# Design review: a helical minibinder against ImmR

The binder covers a surface of ImmR, a bacterial helix-turn-helix transcriptional regulator, where the N-terminus, neighbouring helices and the C-terminal tail come together. Hydrophobic side chains make up much of this patch, with charged and polar groups among them.

Target sequence: MGYIKILRALREDNDYTQKQIAEILNIGQRTYADYELGKTRIPLDSIIRLAKYYDVDMSYICGVTSKKSKFPRD

The 90-residue starting design: SSLERELEERLRRLRRALLSMSPALEDHADILADVIRYILFGREEYRPSFRFMMALGLKLAREAGKGEEVGKLFEEIESILERAKRARAQ

In silico complex, binder last:
Amino acid sequence: MGYIKILRALREDNDYTQKQIAEILNIGQRTYADYELGKTRIPLDSIIRLAKYYDVDMSYICGVTSKKSKFPRD
Amino acid sequence: SSLERELEERLRRLRRALLSMSPALEDHADILADVIRYILFGREEYRPSFRFMMALGLKLAREAGKGEEVGKLFEEIESILERAKRARAQ
């Protein structure tokens, strides 16, 4: 659940709107807004796509480290 | 399936080991387990994320004196994922 707060902070730090993130995920704006409000659980696929988009490792998203390591590729 | 049951047993042990080191690892453990489940069902593109998250978990386990236990779980989980991959290729 802490990962939603980290995802929100990443969005806000980059000055993205919820609508812009919803477009990246190819979902409705209300759907994404509900994820950030905790009304519905964000799917793992969406979490990973955002980690790739922000280019941060999943351990940063999970709050295990404050170090922003790049998303691992191959 | 039997591979799914084998995996869930290891994921339970992994979660227990990680949480015994720190309750702050709960989100990491839960997301890691889901990443591993996705790979079991064919999402091989998530394999680098699994390896990165497991490598961090193993590093922390070594510092906490649990490196052998977590390392063995990592190897067993890799073996299960490879067996599932081979089964899908048939």

All structures and binding effects described here come from computation, and none has been measured. Each mutant is built on and compared with the working design, the best one so far, which at first is the starting design.

## Arg43 to Lys

Changing binder loop residue Arg43 to Lys leaves predicted binding about the same. Arginine forms a salt bridge with target Asp45, whereas lysine keeps the charge but finds no lasting partner. The bridge therefore seems to contribute little. Arg43 stays.

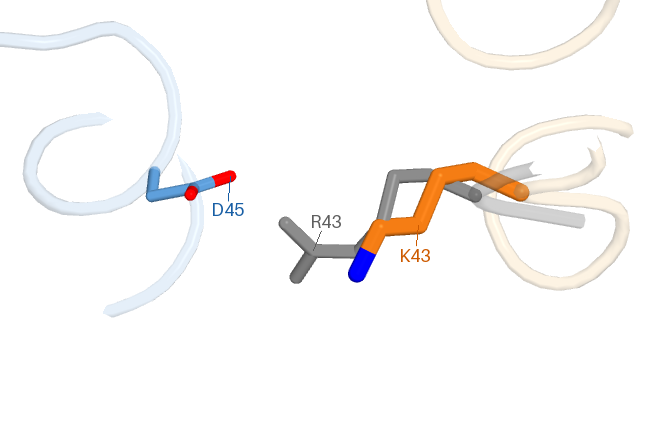
Arg43 to Lys beside target Asp45, with the old side chain gray, the new one orange and the target blue. The close-ups each come from a single predicted structure, whose polar contacts are dashed; the text follows the consensus of the predictions, so the two can differ.

## Asp27 to Lys

The Asp27 to Lys mutant is predicted to bind far worse. From binder helix 2, aspartate hydrogen-bonds to the backbone of target Gly2 and rests against Tyr3. With lysine, the binder cannot be placed reliably, plausibly because a hydrogen-bond acceptor gives way to a positive charge near the target's N-terminus. Asp27 is kept.

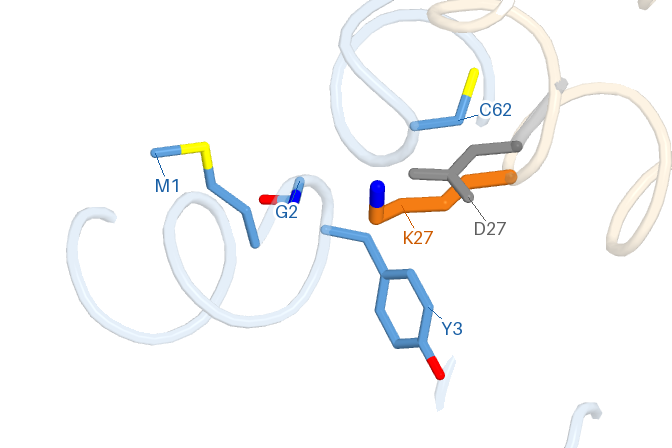
Asp27 to Lys, with target Met1, Gly2, Tyr3 and Cys62.

## Ile31 to Asp

Mutating Ile31 to Asp gives a design that scores far below the working one. Isoleucine, a turn further along helix 2, lies against target Tyr3 and Cys62. The mutant's position is uncertain, but burying a carboxylate among these side chains would probably be costly. Ile31 remains.

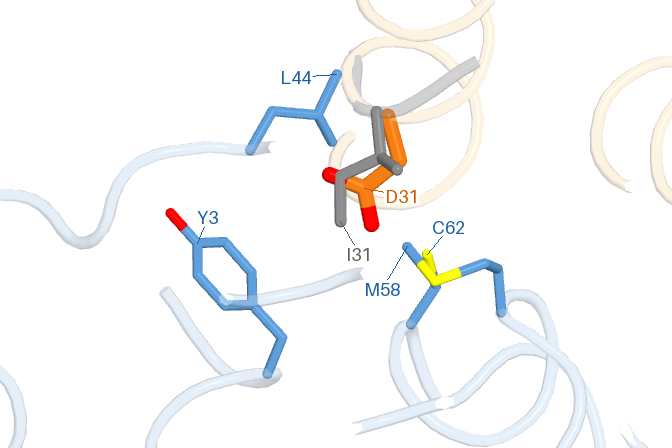
Ile31 to Asp, overlaid on the earlier pose, with target Tyr3, Leu44, Met58 and Cys62.

## Tyr46 to Glu

A weaker binder is expected from Tyr46 to Glu. On binder helix 3, tyrosine hydrogen-bonds to target Asp45 and leans on Ile48. Glutamate yields no dependable model of the complex; it lacks the ring and may be repelled by Asp45. The mutation is dropped.

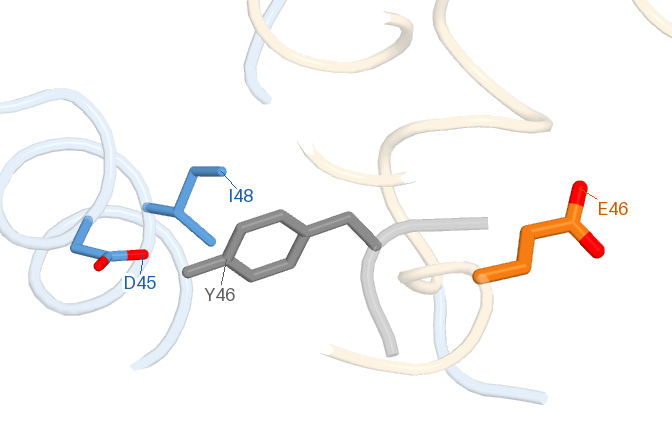
Tyr46 to Glu, overlaid on the earlier pose, with target Asp45 and Ile48.

## Ala24 to Leu

Ala24 to Leu scores about level with the working design. Neither side chain at this binder loop position holds a contact with the target, so the added hydrophobic surface apparently goes unused. Alanine stays.

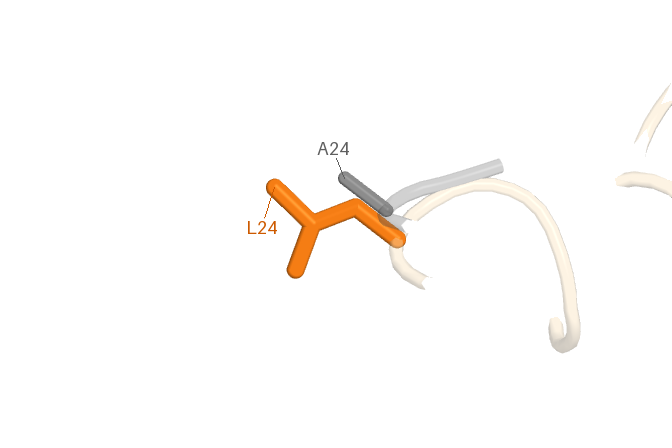
Ala24 to Leu, with no target residue near enough to draw.

## Met53 to Tyr

With Met53 changed to Tyr, predicted binding is far worse. Methionine reaches from helix 3 to target Met58, and its replacement leaves the binder without a convincing placement. A rigid, bulky ring may not fit where the flexible chain does. Met53 is retained.

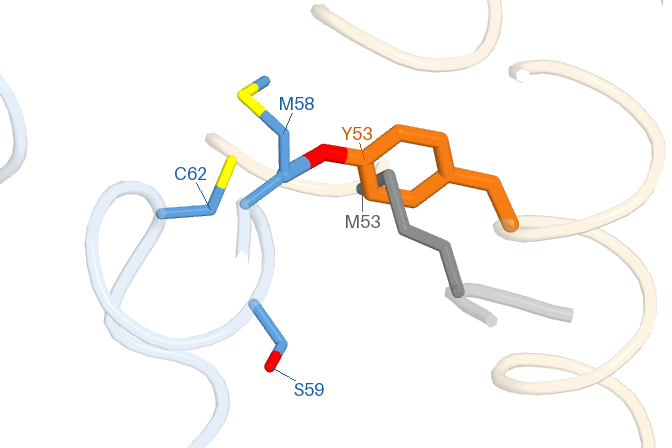
Met53 to Tyr, with target Met58, Ser59 and Cys62.

## Phe52 to Glu

The Phe52 to Glu mutant is predicted to bind better. Phenylalanine, on helix 3, touches target Asp57, Ser69 and Pro72. Glutamate still meets Asp57, and it hydrogen-bonds to the backbone of target Met58 and Ser59 and to the Ser59 side chain.

These two residues begin a helix, where exposed backbone NH groups typically suit a carboxylate. The new bonds appear to outweigh the like charge of nearby Asp57. Glu52 enters the working design.

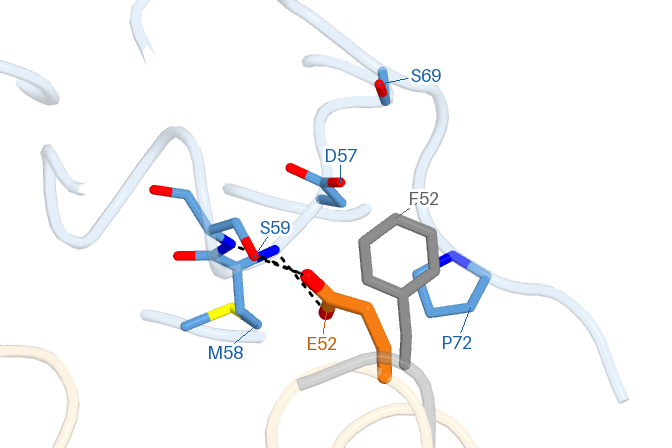
Phe52 to Glu, with target Asp57, Met58, Ser59, Ser69 and Pro72.

## Tyr38 to Ser

Tyr38 to Ser scores far above the working design. Tyrosine on helix 2 presses against target Leu44 and Asp45, while serine only grazes Leu44. The contacts do not explain so large a gain, though the ring may crowd this part of the interface. Ser38 is carried forward with Glu52.

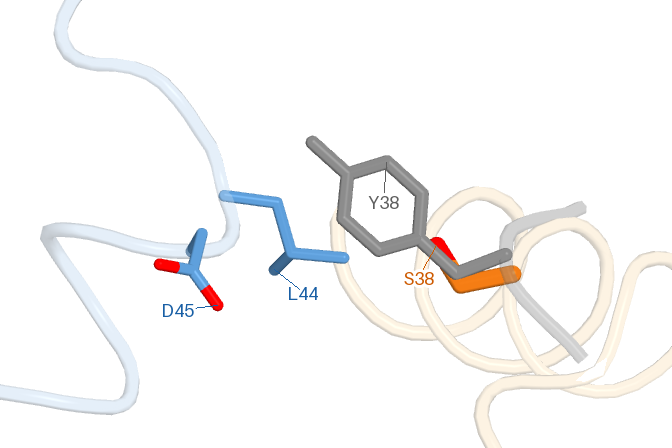
Tyr38 to Ser, with target Leu44 and Asp45.

## Tyr46 to Arg

Changing Tyr46 to Arg is expected to give a much weaker binder. Tyrosine now contacts target Leu44 as well as Ile48 and still bonds to Asp45. Arginine could in principle pair with that aspartate, but it makes no persistent contact, and the binder sits differently. Since both charged replacements lose ground, the ring's packing probably matters. Tyr46 stays.

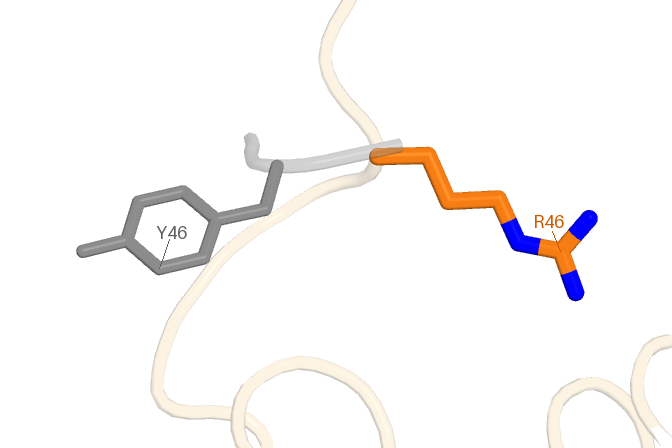
Tyr46 to Arg, with the old binder overlaid on the new pose and no target residue near enough to draw.

## Glu52 to Arg

Predicted binding worsens on mutating Glu52 to Arg. Arginine forms a salt bridge with target Asp57, touches Pro72 and bonds to the Lys70 backbone, while binder Asp27 gains a bond to the backbone of target Tyr3. These additions apparently cannot replace glutamate's hydrogen bonds to target Met58 and Ser59. Glu52 is kept.

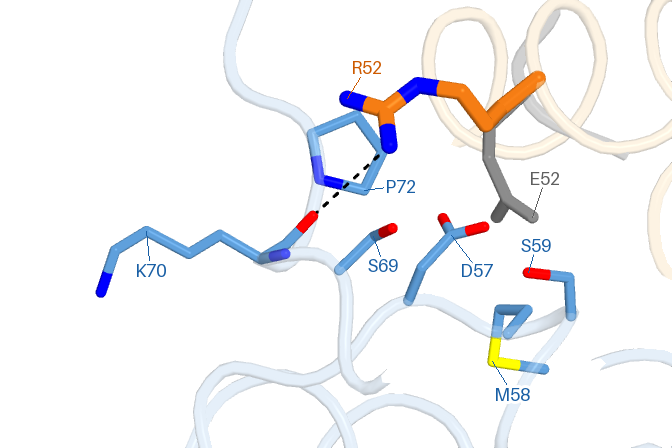
Glu52 to Arg, with target residues including Asp57, Met58, Ser59, Lys70 and Pro72.

## Ser49 to Val

A stronger binder is expected from Ser49 to Val. Serine on helix 3 only brushes target Met58, Phe71 and Pro72, whereas valine settles against Phe71. Elsewhere, binder Asp27 gains a hydrogen bond to the backbone of target Tyr3, and binder Asp34 meets target Leu44. A nonpolar partner for the tail's aromatic ring is a likely benefit, and the distant changes may help too. Val49 joins the working design.

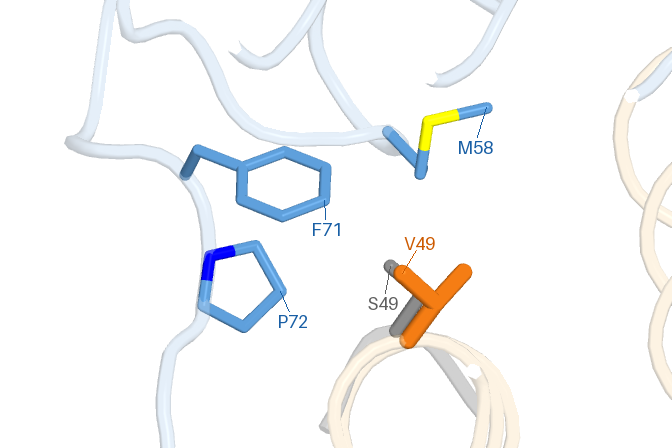
Ser49 to Val, with target Met58, Phe71 and Pro72.

## His28 to Ser

The His28 to Ser mutant scores below the working design. Histidine on helix 2 spans target Cys62 and Val64, but serine reaches only Cys62. Binder Val49 picks up target Met58, yet binder Asp27 and Glu52 lose their bonds to the target backbone at Tyr3 and Met58, respectively, and binder Asp34 leaves target Leu44. The larger side chain may help seat the whole binder, and it stays.

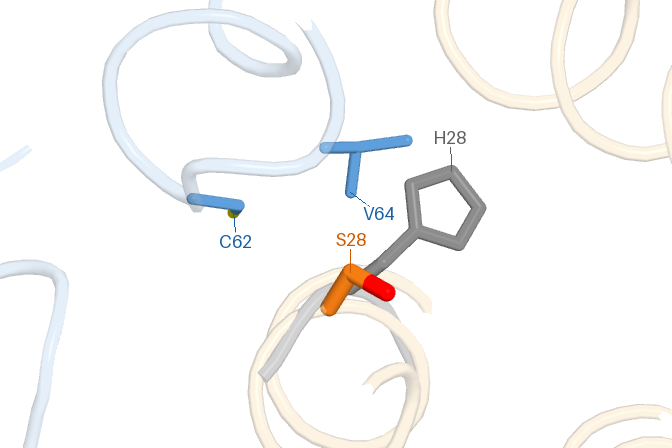
His28 to Ser, with target Cys62 and Val64.

## Arg51 to Met

Arg51 to Met makes little difference to predicted binding. Arginine on helix 3 just skims target Asp74, and methionine has no regular contact, which suggests a peripheral position. The working design keeps Arg51.

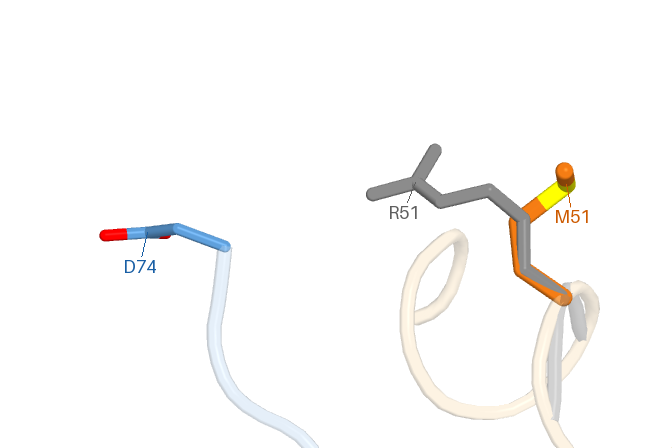
Arg51 to Met, with target Asp74.

## Glu52 to Lys

With Glu52 mutated to Lys, the design is predicted to bind worse. Like arginine, lysine pairs with target Asp57, touches Pro72 and bonds to the Lys70 backbone, giving up the bonds to Met58 and Ser59. Binder Asp34 and Tyr46 also part from target Leu44, and binder Pro48 from target Arg73. Accepting hydrogen bonds here seems worth more than complementing the neighbouring charge. Glu52 remains.

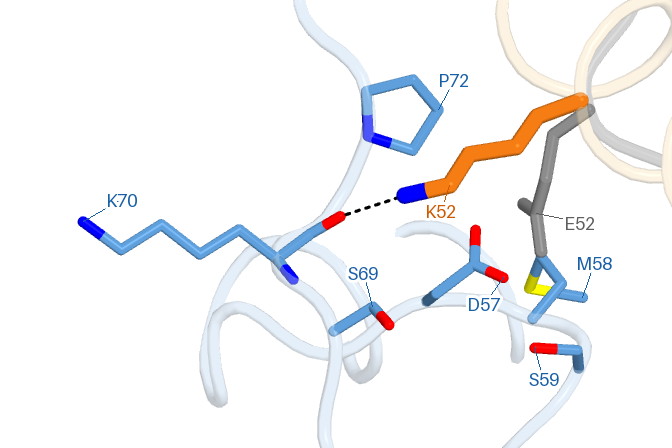
Glu52 to Lys, with target residues including Asp57, Met58, Ser59, Lys70 and Pro72.

## Val35 to Ile

Val35 to Ile is expected to weaken binding. Valine on helix 2 contacts target Leu44; isoleucine adds Ile48, and binder Ile31 and Val49 gain contact with target Met58. However, binder Glu52 loses its packing against Met58 and its bond to the backbone of target Ser59. The extra bulk may shift the interface at glutamate's expense. Valine is retained.

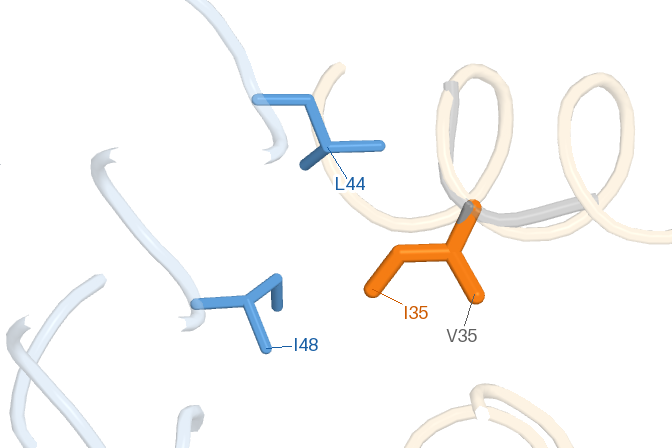
Val35 to Ile, with target Leu44 and Ile48.

## Ile31 to Leu

The Ile31 to Leu mutant scores much like the working design. Leucine preserves the packing against target Tyr3 and Cys62, although binder Asp27 loses its bond to the Tyr3 backbone. Taken with the aspartate result, this suggests that hydrophobic character matters more than branching. Ile31 stays.

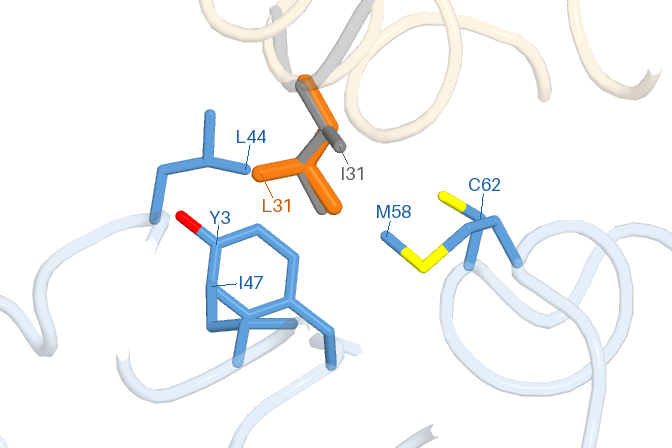
Ile31 to Leu, with target Tyr3, Leu44, Ile47, Met58 and Cys62.

## Leu56 to Tyr

Predicted binding is essentially unchanged by Leu56 to Tyr. Leucine on helix 3 rests on target Val64; tyrosine does too, while also touching Ser59 and bonding to the Val64 backbone. Binder Val49 gains target Met58, but binder Asp27 loses its bond to target Tyr3, and binder Asp34 its contact with target Leu44. Gains and losses may cancel, and Leu56 is kept.

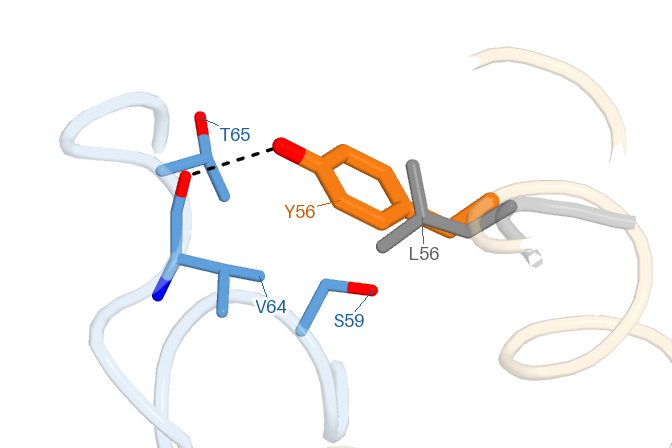
Leu56 to Tyr, with target Ser59, Val64 and Thr65.

## Tyr38 to Ser, Ser49 to Val and Phe52 to Glu together

The best design of the series carries these three mutations. It is predicted to bind far better than the starting design, and its interface is modelled with confidence.

Final sequence: SSLERELEERLRRLRRALLSMSPALEDHADILADVIRSILFGREEYRPVFREMMALGLKLAREAGKGEEVGKLFEEIESILERAKRARAQ

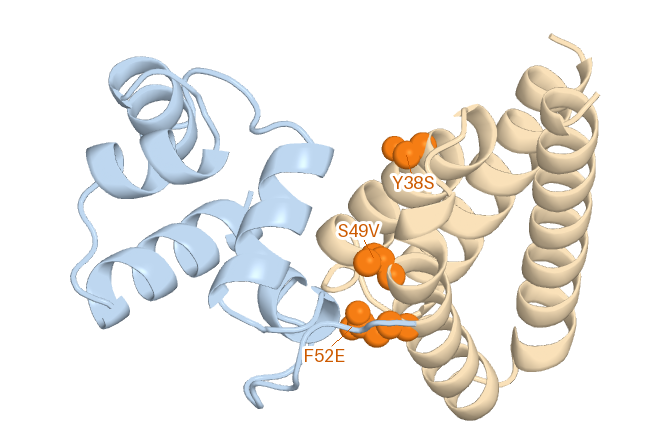
The final complex, with the target pale blue, the binder pale orange, and binder Ser38, Val49 and Glu52 as orange spheres.

## What ImmR asks of a binder

On binder helix 2, the predictions favor Asp27 to bond with the target's N-terminal backbone, His28 to span target Cys62 and Val64, and isoleucine or leucine at 31 against target Tyr3 and Cys62. Near target Leu44 they prefer the smaller options tested, valine at 35 and serine at 38.

On helix 3, they favor Tyr46 for target Leu44, Asp45 and Ile48, Val49 for target Phe71, and flexible Met53 for target Met58. Position 52 does best with glutamate accepting hydrogen bonds from target Met58 and Ser59. Binder positions 24, 43, 51 and 56 each tolerate the one replacement tried.

The predictions argue against a positive charge at binder positions 27 or 52, aspartate at 31, a charged residue at 46, a short side chain at 28, and tyrosine at 38 or 53. An added salt bridge or packing contact does not by itself improve predicted binding, so it should be weighed against any backbone hydrogen bonds it displaces.